Engineer: The target is a bacterial helix-turn-helix domain-containing protein, and the binder is an antibody Fv with a heavy chain (HC) and a light chain (LC), each numbered sequentially.
Target sequence: MDNEKSGRWLPLLEYAVCKGMSVSTLRRRIKANKIQYELREGKYFLWDDGSFPLEDSNKVVQDLKEEIADLKTYIQYLENNQN
Starting binder: VH: QVQLVQSGAEVKKPGSSVKVSCKASGGSISELLISWVRQAPGQGLEWMGWIWPKYDATNYAQKFQGRVIITADESSNTAYMELNSLKSEDTAVYYCAKMKLTDDSADDSDYELYFDIWGQGTMVTVSS VL: DIVLTQTPLSLPVSLGDQASISCRSSQSLLDSDGNSYLHWYLQKPGQSPKLLIYKASNRYSGVPDRFSGSGSGTDFTLKISRVEAEDLGVYFCSQNIDMSISTFGAGTKLELK

In silico complex, binder last:
Amino acid sequence: MDNEKSGRWLPLLEYAVCKGMSVSTLRRRIKANKIQYELREGKYFLWDDGSFPLEDSNKVVQDLKEEIADLKTYIQYLENNQN
Amino acid sequence: QVQLVQSGAEVKKPGSSVKVSCKASGGSISELLISWVRQAPGQGLEWMGWIWPKYDATNYAQKFQGRVIITADESSNTAYMELNSLKSEDTAVYYCAKMKLTDDSADDSDYELYFDIWGQGTMVTVSS
Amino acid sequence: DIVLTQTPLSLPVSLGDQASISCRSSQSLLDSDGNSYLHWYLQKPGQSPKLLIYKASNRYSGVPDRFSGSGSGTDFTLKISRVEAEDLGVYFCSQNIDMSISTFGAGTKLELK
């Protein structure tokens, strides 16, 4: 179902537990602007749109693919901001 | 202080189901992240899954997916674990345990997640 | 699947001995925050497990300072400087590096000779 306004804001740690994602993965996705977030009083809140995470045996593969994509984005950011 | 009190021992036949209860006091079950962990006689601990009623969220260990159902009833302040299609290998003590999630830093860079409060355990024996 | 391997499985001691228990993980438990998400529990006979050490080396409130944890990444050690009768039981390491799934070692039974 494509209800774009259905969802909730979760603090980062609660999101990590509920979605089965490591905090480091979530931080990388925040830095890569690949996840909808807000910063409230120094704490990250992430938008949980109700999408279902992968529950099959390929979860590790999907996590690695996301990590590779995040690192590529971060490398491009660093190259664009050469110091 | 949160306390967790579990239902009494059960004897079941293979192929049947069991539903173990875990009643919370000193706090609302809706706020608690409750895991179920089992221990076969003379064996180690095995995590089965958790429920977090506040977020309407559950997660199950792969081994138990399809056989375990974890629920909570806020009106009775009680969590439940139901295990279906019982086998003799399911003979174990079943624990409910509250997990504690805390953040010691301003930016979520230092956090704690562990089992801090355990129920007394419920012996489930599966025999013909 | 992260497997925790504890050694020894049985550790006979005399009261007053130093005891050392090892937990080795099949994958690193070190997160980018610098912490290793490895915890130690004690289960005394007939009781539920109780937390001793969290994140490799942090002593839980009320745990005597004769208990210490060390290690990072894949290799971890729990030490008891002077074993007392109340320390007897089964020690488990556990991990939850991904936040949502927990696994346990098989346990180390600390028992009198």
All structures and binding effects discussed here are calculated, not measured. Trial 1 combines three mutations: Y to L at HC position 111, D to F at LC position 98 and M to P at LC position 99. What happens?

Analyst: The predicted effect is positive, and this triple mutant becomes the current lead. In CDR-H3, Y111 contacts target L13 and V23, while L111 keeps only V23. In CDR-L3, F98 settles against target S22, where D98 made only marginal contacts, and P99 trades V23 for L13 while keeping A16 and V17. The binder also shifts on the target. More nonpolar surface facing this largely nonpolar patch may help, but the trial can't say which mutation matters.

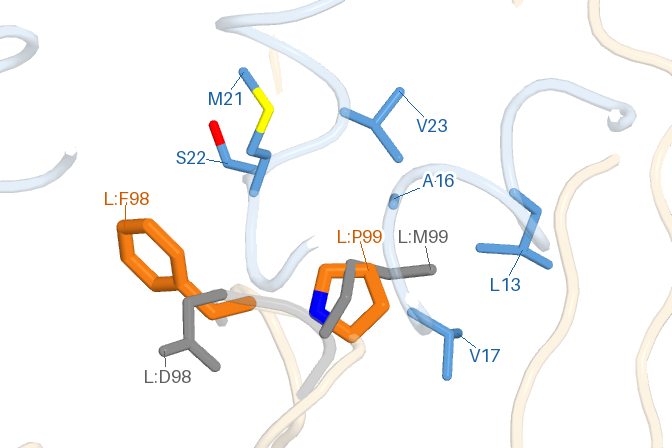
D to F at LC position 98 and M to P at LC position 99, old side chains gray, new ones orange, and target residues including A16, V17 and S22 blue. Each close-up shows one of several predicted models, with close polar atoms joined by dashes; the text goes by what most predictions agree on, which may be fewer bonds.

Engineer: Trial 2 is D to Y at LC position 31, in CDR-L1.

Analyst: It is predicted to weaken binding, so the current lead stays. D31 hydrogen-bonds to target S24, through both its side chain and its backbone. Y31 loses those bonds and rests on target V23 instead. The likely reason is that a polar partner for S24 is worth more here than added aromatic contact.

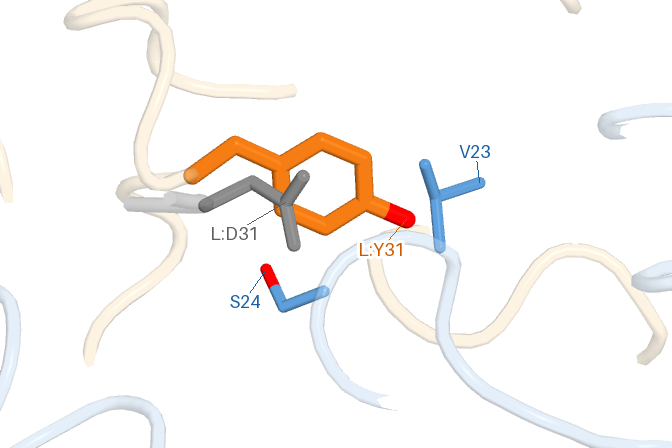
D to Y at LC position 31, with target V23 and S24.

Engineer: Trial 3 stays in CDR-L1, with D to N at LC position 33.

Analyst: Predicted affinity is about the same, and the lead is kept. D33 lies at the edge of target R27, and N33 makes fuller contact with it. Around HC D103 and D108 some bonds disappear and others form, which may cancel out. Removing this negative charge carries no clear predicted cost.

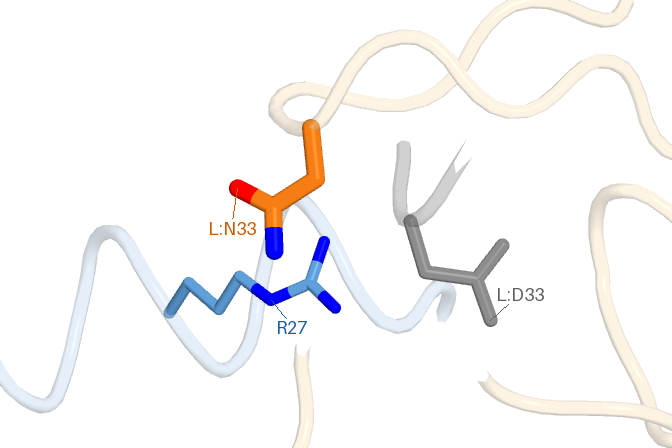
D to N at LC position 33, near target R27.

Engineer: Trial 4 pairs T to E at HC position 102 with F to Y at LC position 98.

Analyst: There is no clear predicted change, and the lead stands. HC position 102 only grazes target L13 with either residue, and both F98 and Y98 pack against target S22. With the contacts so alike, a neutral result is unsurprising.

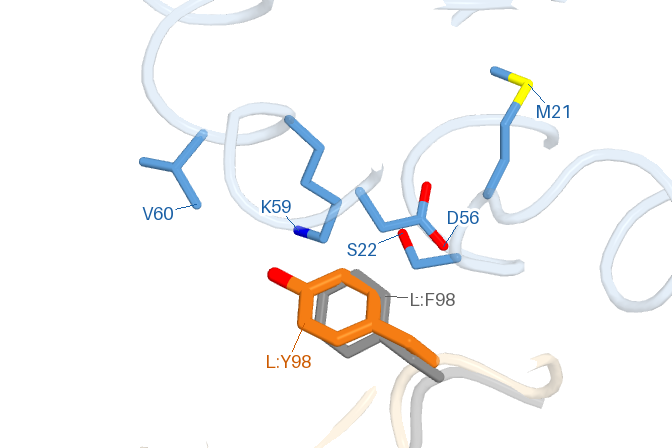
F to Y at LC position 98, with target residues including M21 and S22.

Engineer: Trial 5 changes two acidic residues in CDR-H3: D to V at HC position 103 and D to W at HC position 108.

Analyst: Predicted affinity is lower, and the pair is dropped. In the lead, the D103 side chain hydrogen-bonds to the backbones of target L12 and L13, and D108 forms a salt bridge with target R27. V103 barely reaches the target. W108 spreads over L12, V23, R27, I30 and Y44, yet that broad contact doesn't rescue the design. Losing both acidic groups is a plausible cause, though the two changes aren't separated.

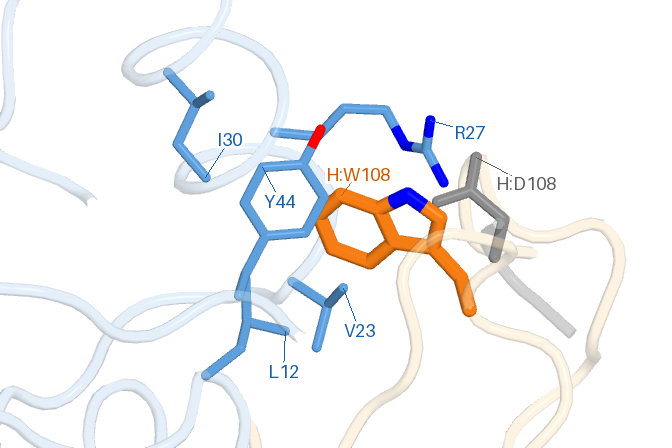
D to W at HC position 108, with target residues including L12, V23 and R27.

Engineer: Trial 6 reverses a charge in CDR-H2, with K to E at HC position 54.

Analyst: Predicted binding hardly moves, and the lead remains. K54 sits loosely near target R8 and E14, while E54 only brushes R8. HC Y55 loses a hydrogen bond to E14, but HC L101 and D103 move against that residue. The weak contact at position 54 probably explains the small effect.

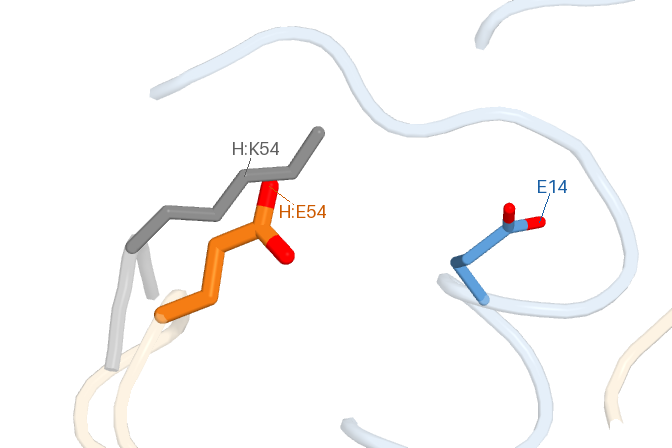
K to E at HC position 54, near target E14.

Engineer: Trial 7 takes HC position 103 alone, D to S.

Analyst: The predicted effect is neutral, so the lead is unchanged. S103 gives up the packing on target P11 and L13 and the side-chain bonds to the backbones of L12 and L13. Meanwhile HC D108 gains packing on L12 and a side-chain bond to the backbone of Y44. Those new contacts may compensate, which suggests D103 is useful but not indispensable.

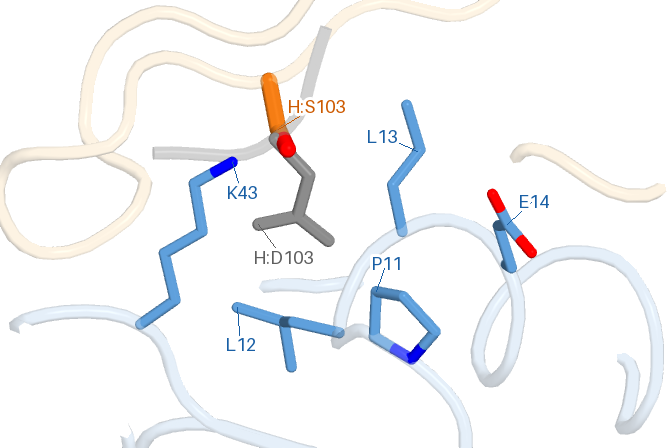
D to S at HC position 103, with target residues including L12, L13 and K43.

Engineer: Trial 8 moves to CDR-L3, with I to Y at LC position 97.

Analyst: It is predicted to strengthen binding, and Y97 joins the current lead. I97 scarcely meets target S22, whereas Y97 packs against it. HC L101 also gains contact with target E14, while D103 loses its backbone hydrogen bond to K43. As the only mutation here, Y97 earns the credit, probably because the larger aromatic side chain covers more of the loop around S22.

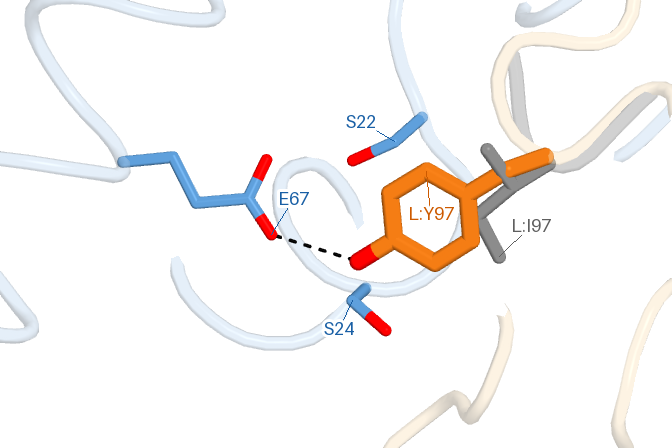
I to Y at LC position 97, with target residues including S22 and S24.

Engineer: Trial 9 combines D to N at HC position 103 with D to R at LC position 33.

Analyst: Predicted affinity stays level, and the lead is retained. N103 loses the side-chain bonds to the backbones of target L12 and L13 but makes a backbone bond to K43. R33 replaces a salt bridge to target R27 with two like charges side by side. That should be unfavorable, yet no net loss appears; new contacts from HC D108 to L12, K43 and Y44 may offset it.

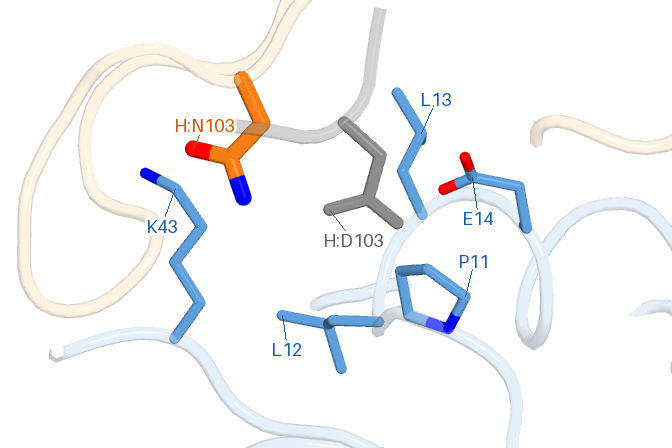
D to N at HC position 103, with target residues including L12, L13 and K43.

Engineer: Trial 10 has three CDR-H3 mutations: L to I at HC position 101, D to H at 103 and E to A at 112.

Analyst: The prediction shows no meaningful difference, and the lead holds. I101 keeps the contacts of L101 with target L13 and E14, as expected for a side chain of similar size and polarity. H103 loses most of what D103 touches, and position 112 is marginal either way. Rearranged bonds from HC S105 and D108 may balance the loss.

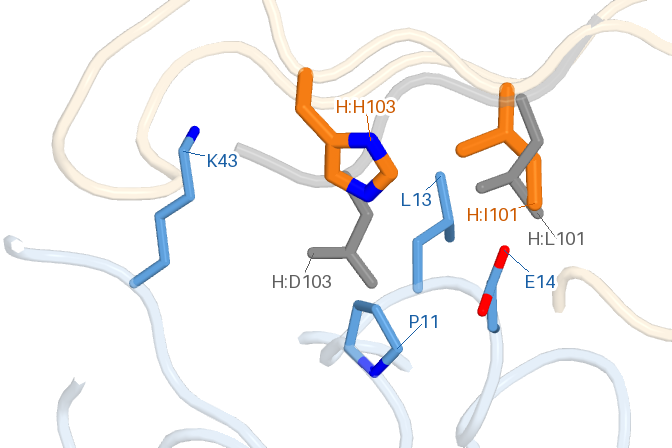
L to I at HC position 101 and D to H at HC position 103, with target residues including L13, E14 and K43.

Engineer: Trial 11 is D to E at HC position 56, in CDR-H2.

Analyst: Predicted affinity is essentially unchanged, and the lead stays put. Neither D56 nor E56 makes a lasting contact with the target, and the charge is the same, so little change is expected.

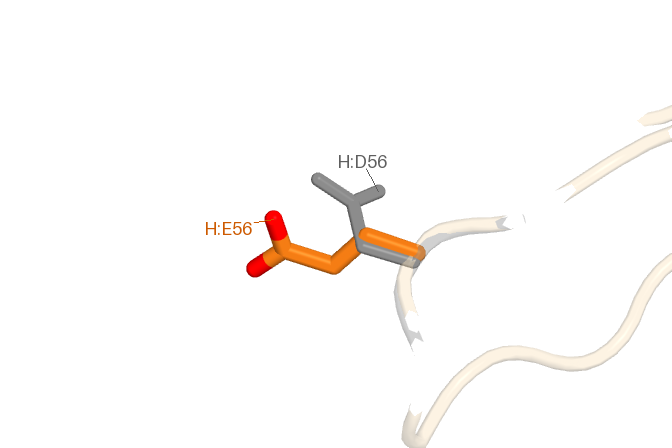
D to E at HC position 56, with no target residue close enough to be drawn.

Engineer: Trial 12 joins L to F at HC position 101 with S to E at LC position 100.

Analyst: The predicted effect is strongly negative, and the lead is kept. L101 packs on target L13 and E14, but F101 only skims L13. S100 loses its side-chain hydrogen bond to the backbone of target V17 when it becomes E. HC Y55 and LC S32 lose backbone bonds too. Poor accommodation of the larger side chains is one possible reason, but the trial can't apportion the damage.

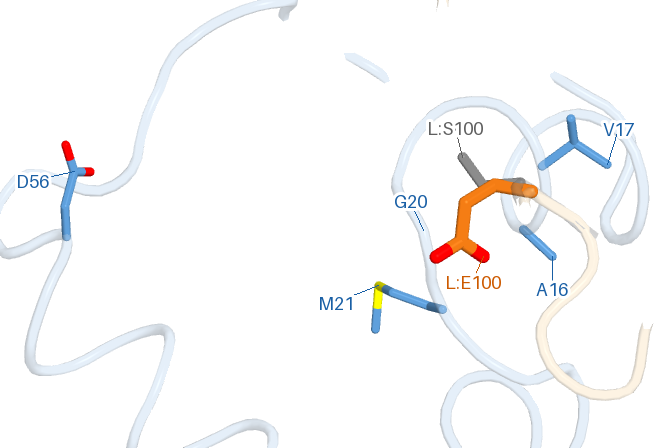
S to E at LC position 100, with target residues including A16, V17 and G20.

Engineer: Trial 13 returns to HC position 103, now D to R.

Analyst: Predicted affinity is much lower, so the lead survives. R103 gains a salt bridge to target E14 but loses the contacts of D103 with P11, L12 and L13. Lost contacts alone don't explain the drop, because S, N and H at this position lose them too without a clear penalty. The full reversal of charge is the more likely problem.

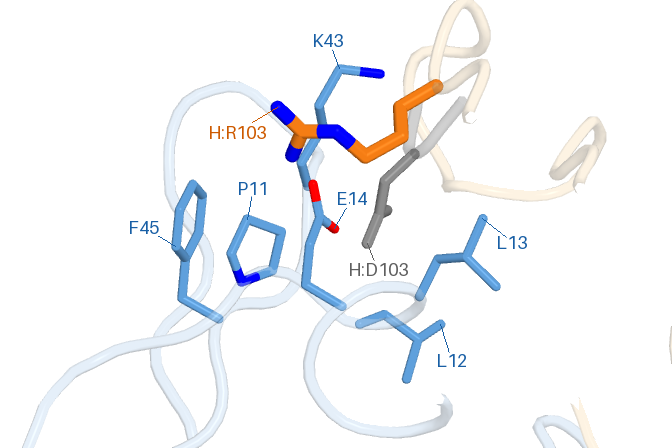
D to R at HC position 103, with target residues including L13, E14 and K43.

Engineer: Trial 14 is Y to M at HC position 55, in CDR-H2.

Analyst: It is predicted to weaken binding, and the lead is unchanged. Y55 packs on target R8, L10, E14 and C18 and hydrogen-bonds to E14. M55 keeps much of the packing but loses R8 and the bond to E14, which a nonpolar side chain can't replace. That is the probable cost.

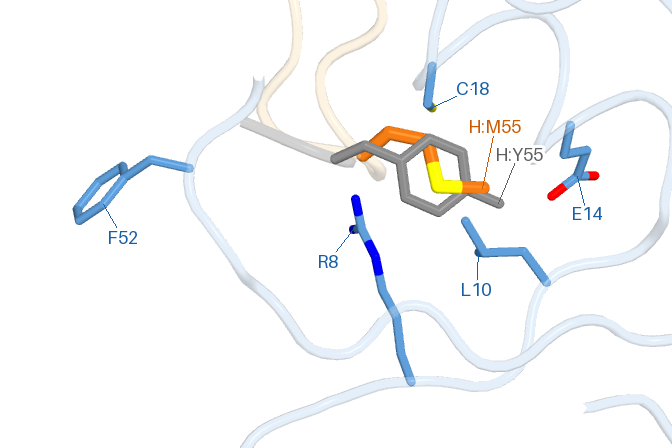
Y to M at HC position 55, with target residues including R8, E14 and C18.

Engineer: Trial 15 tries D to W at LC position 33.

Analyst: Predicted binding is about equal, and the lead remains. W33 gives up the salt bridge to target R27 but packs on L12, V23 and R27. Broader aromatic contact may repay the lost charge pairing, while HC D103 and S105 lose some contacts nearby.

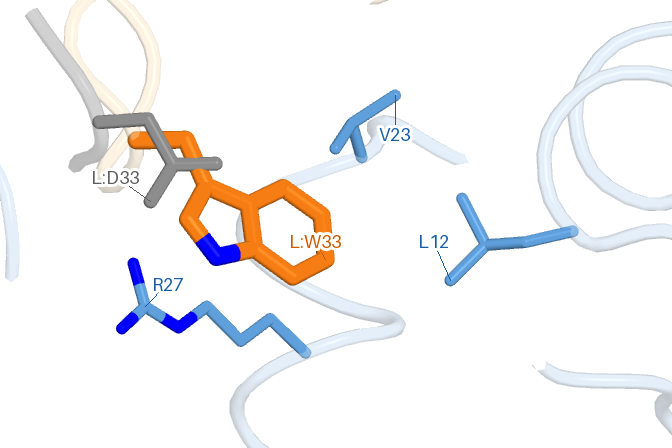
D to W at LC position 33, with target L12, V23 and R27.

Engineer: Trial 16 combines Y to H at HC position 55, T to N at 58 and D to Q at 108.

Analyst: No clear change is predicted, so the lead carries on. H55 loses packing on target L10 and E14 but hydrogen-bonds to R8 and E14, perhaps because it remains polar and aromatic. Position 58 has no steady contact. Q108 swaps the salt bridge to R27 for contacts with L12, K43 and Y44.

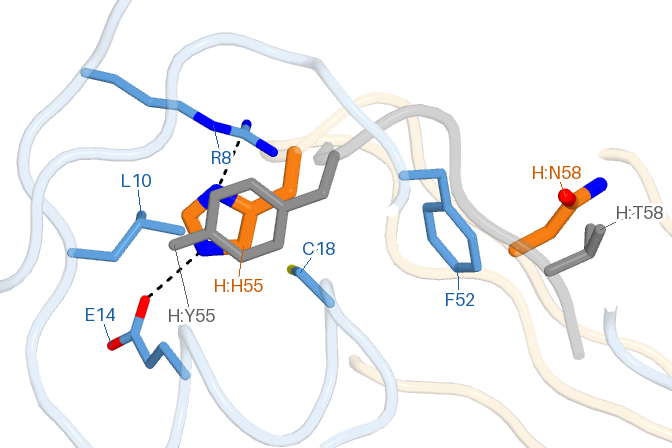
Y to H at HC position 55 and T to N at HC position 58, with target residues including R8, E14 and C18.

Engineer: Trial 17 pairs W to F at HC position 52 with S to Y at HC position 105.

Analyst: Predicted affinity is higher, and the double mutant takes over as the current lead. F52 keeps target E14 but leaves V17 and C18, while HC L33 and L101 now reach V17. Y105 exchanges contacts with L12 and Y44 for packing on G42 and K43. Better use of the loop by the larger aromatic Y105 may contribute, but the two mutations aren't separated.

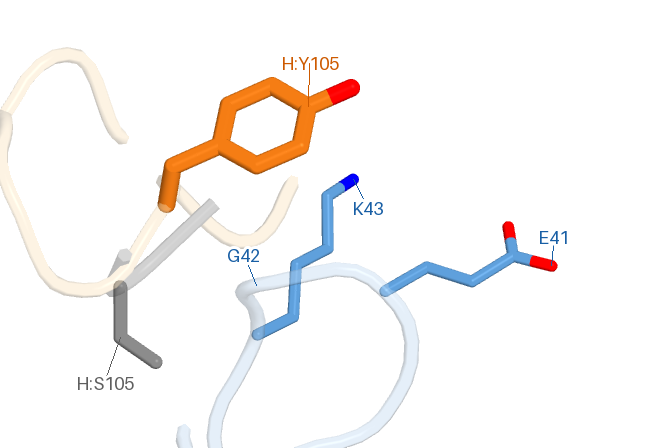
S to Y at HC position 105, with target E41, G42 and K43.

Engineer: Which design finishes best, and what does this target want from a binder?

Analyst: The Trial 17 design is the best overall, with predicted affinity far higher than that of the start.
Final binder: VH: QVQLVQSGAEVKKPGSSVKVSCKASGGSISELLISWVRQAPGQGLEWMGWIFPKYDATNYAQKFQGRVIITADESSNTAYMELNSLKSEDTAVYYCAKMKLTDDYADDSDLELYFDIWGQGTMVTVSS VL: DIVLTQTPLSLPVSLGDQASISCRSSQSLLDSDGNSYLHWYLQKPGQSPKLLIYKASNRYSGVPDRFSGSGSGTDFTLKISRVEAEDLGVYFCSQNYFPSISTFGAGTKLELK

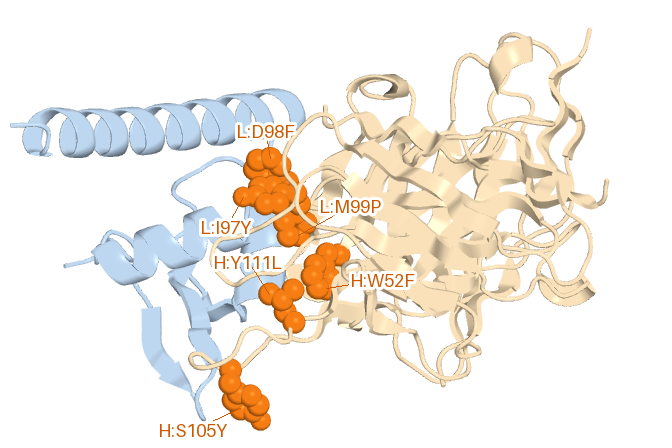
The whole final complex, target pale blue and binder pale orange, with side chains changed from the start as orange spheres.

Analyst: The predictions favor nonpolar side chains against target L13, V17 and V23: HC L33, L101 and L111, with LC P99 beside them. I is tolerated at HC 101 in a combination. Around target S22, an aromatic residue at LC 97 has the clearest support, and F or Y suits LC 98.

At HC 55, the predictions favor an aromatic side chain that can also hydrogen-bond near target R8 and E14; Y fits, H is tolerated in combination, and M is best avoided. LC D31 is worth keeping near S24, and so is LC S100 for its bond to V17, though the evidence for S100 comes from a paired change.

HC D103 makes many contacts, yet neutral polar replacements are tolerated; R is the one to avoid. LC 33 is permissive, even beside R27. F52 and Y105 in HC are favored as a pair, with their separate shares unknown. Contact area alone is a poor guide: W at HC 108 gains plenty of it in a design still predicted to bind less well.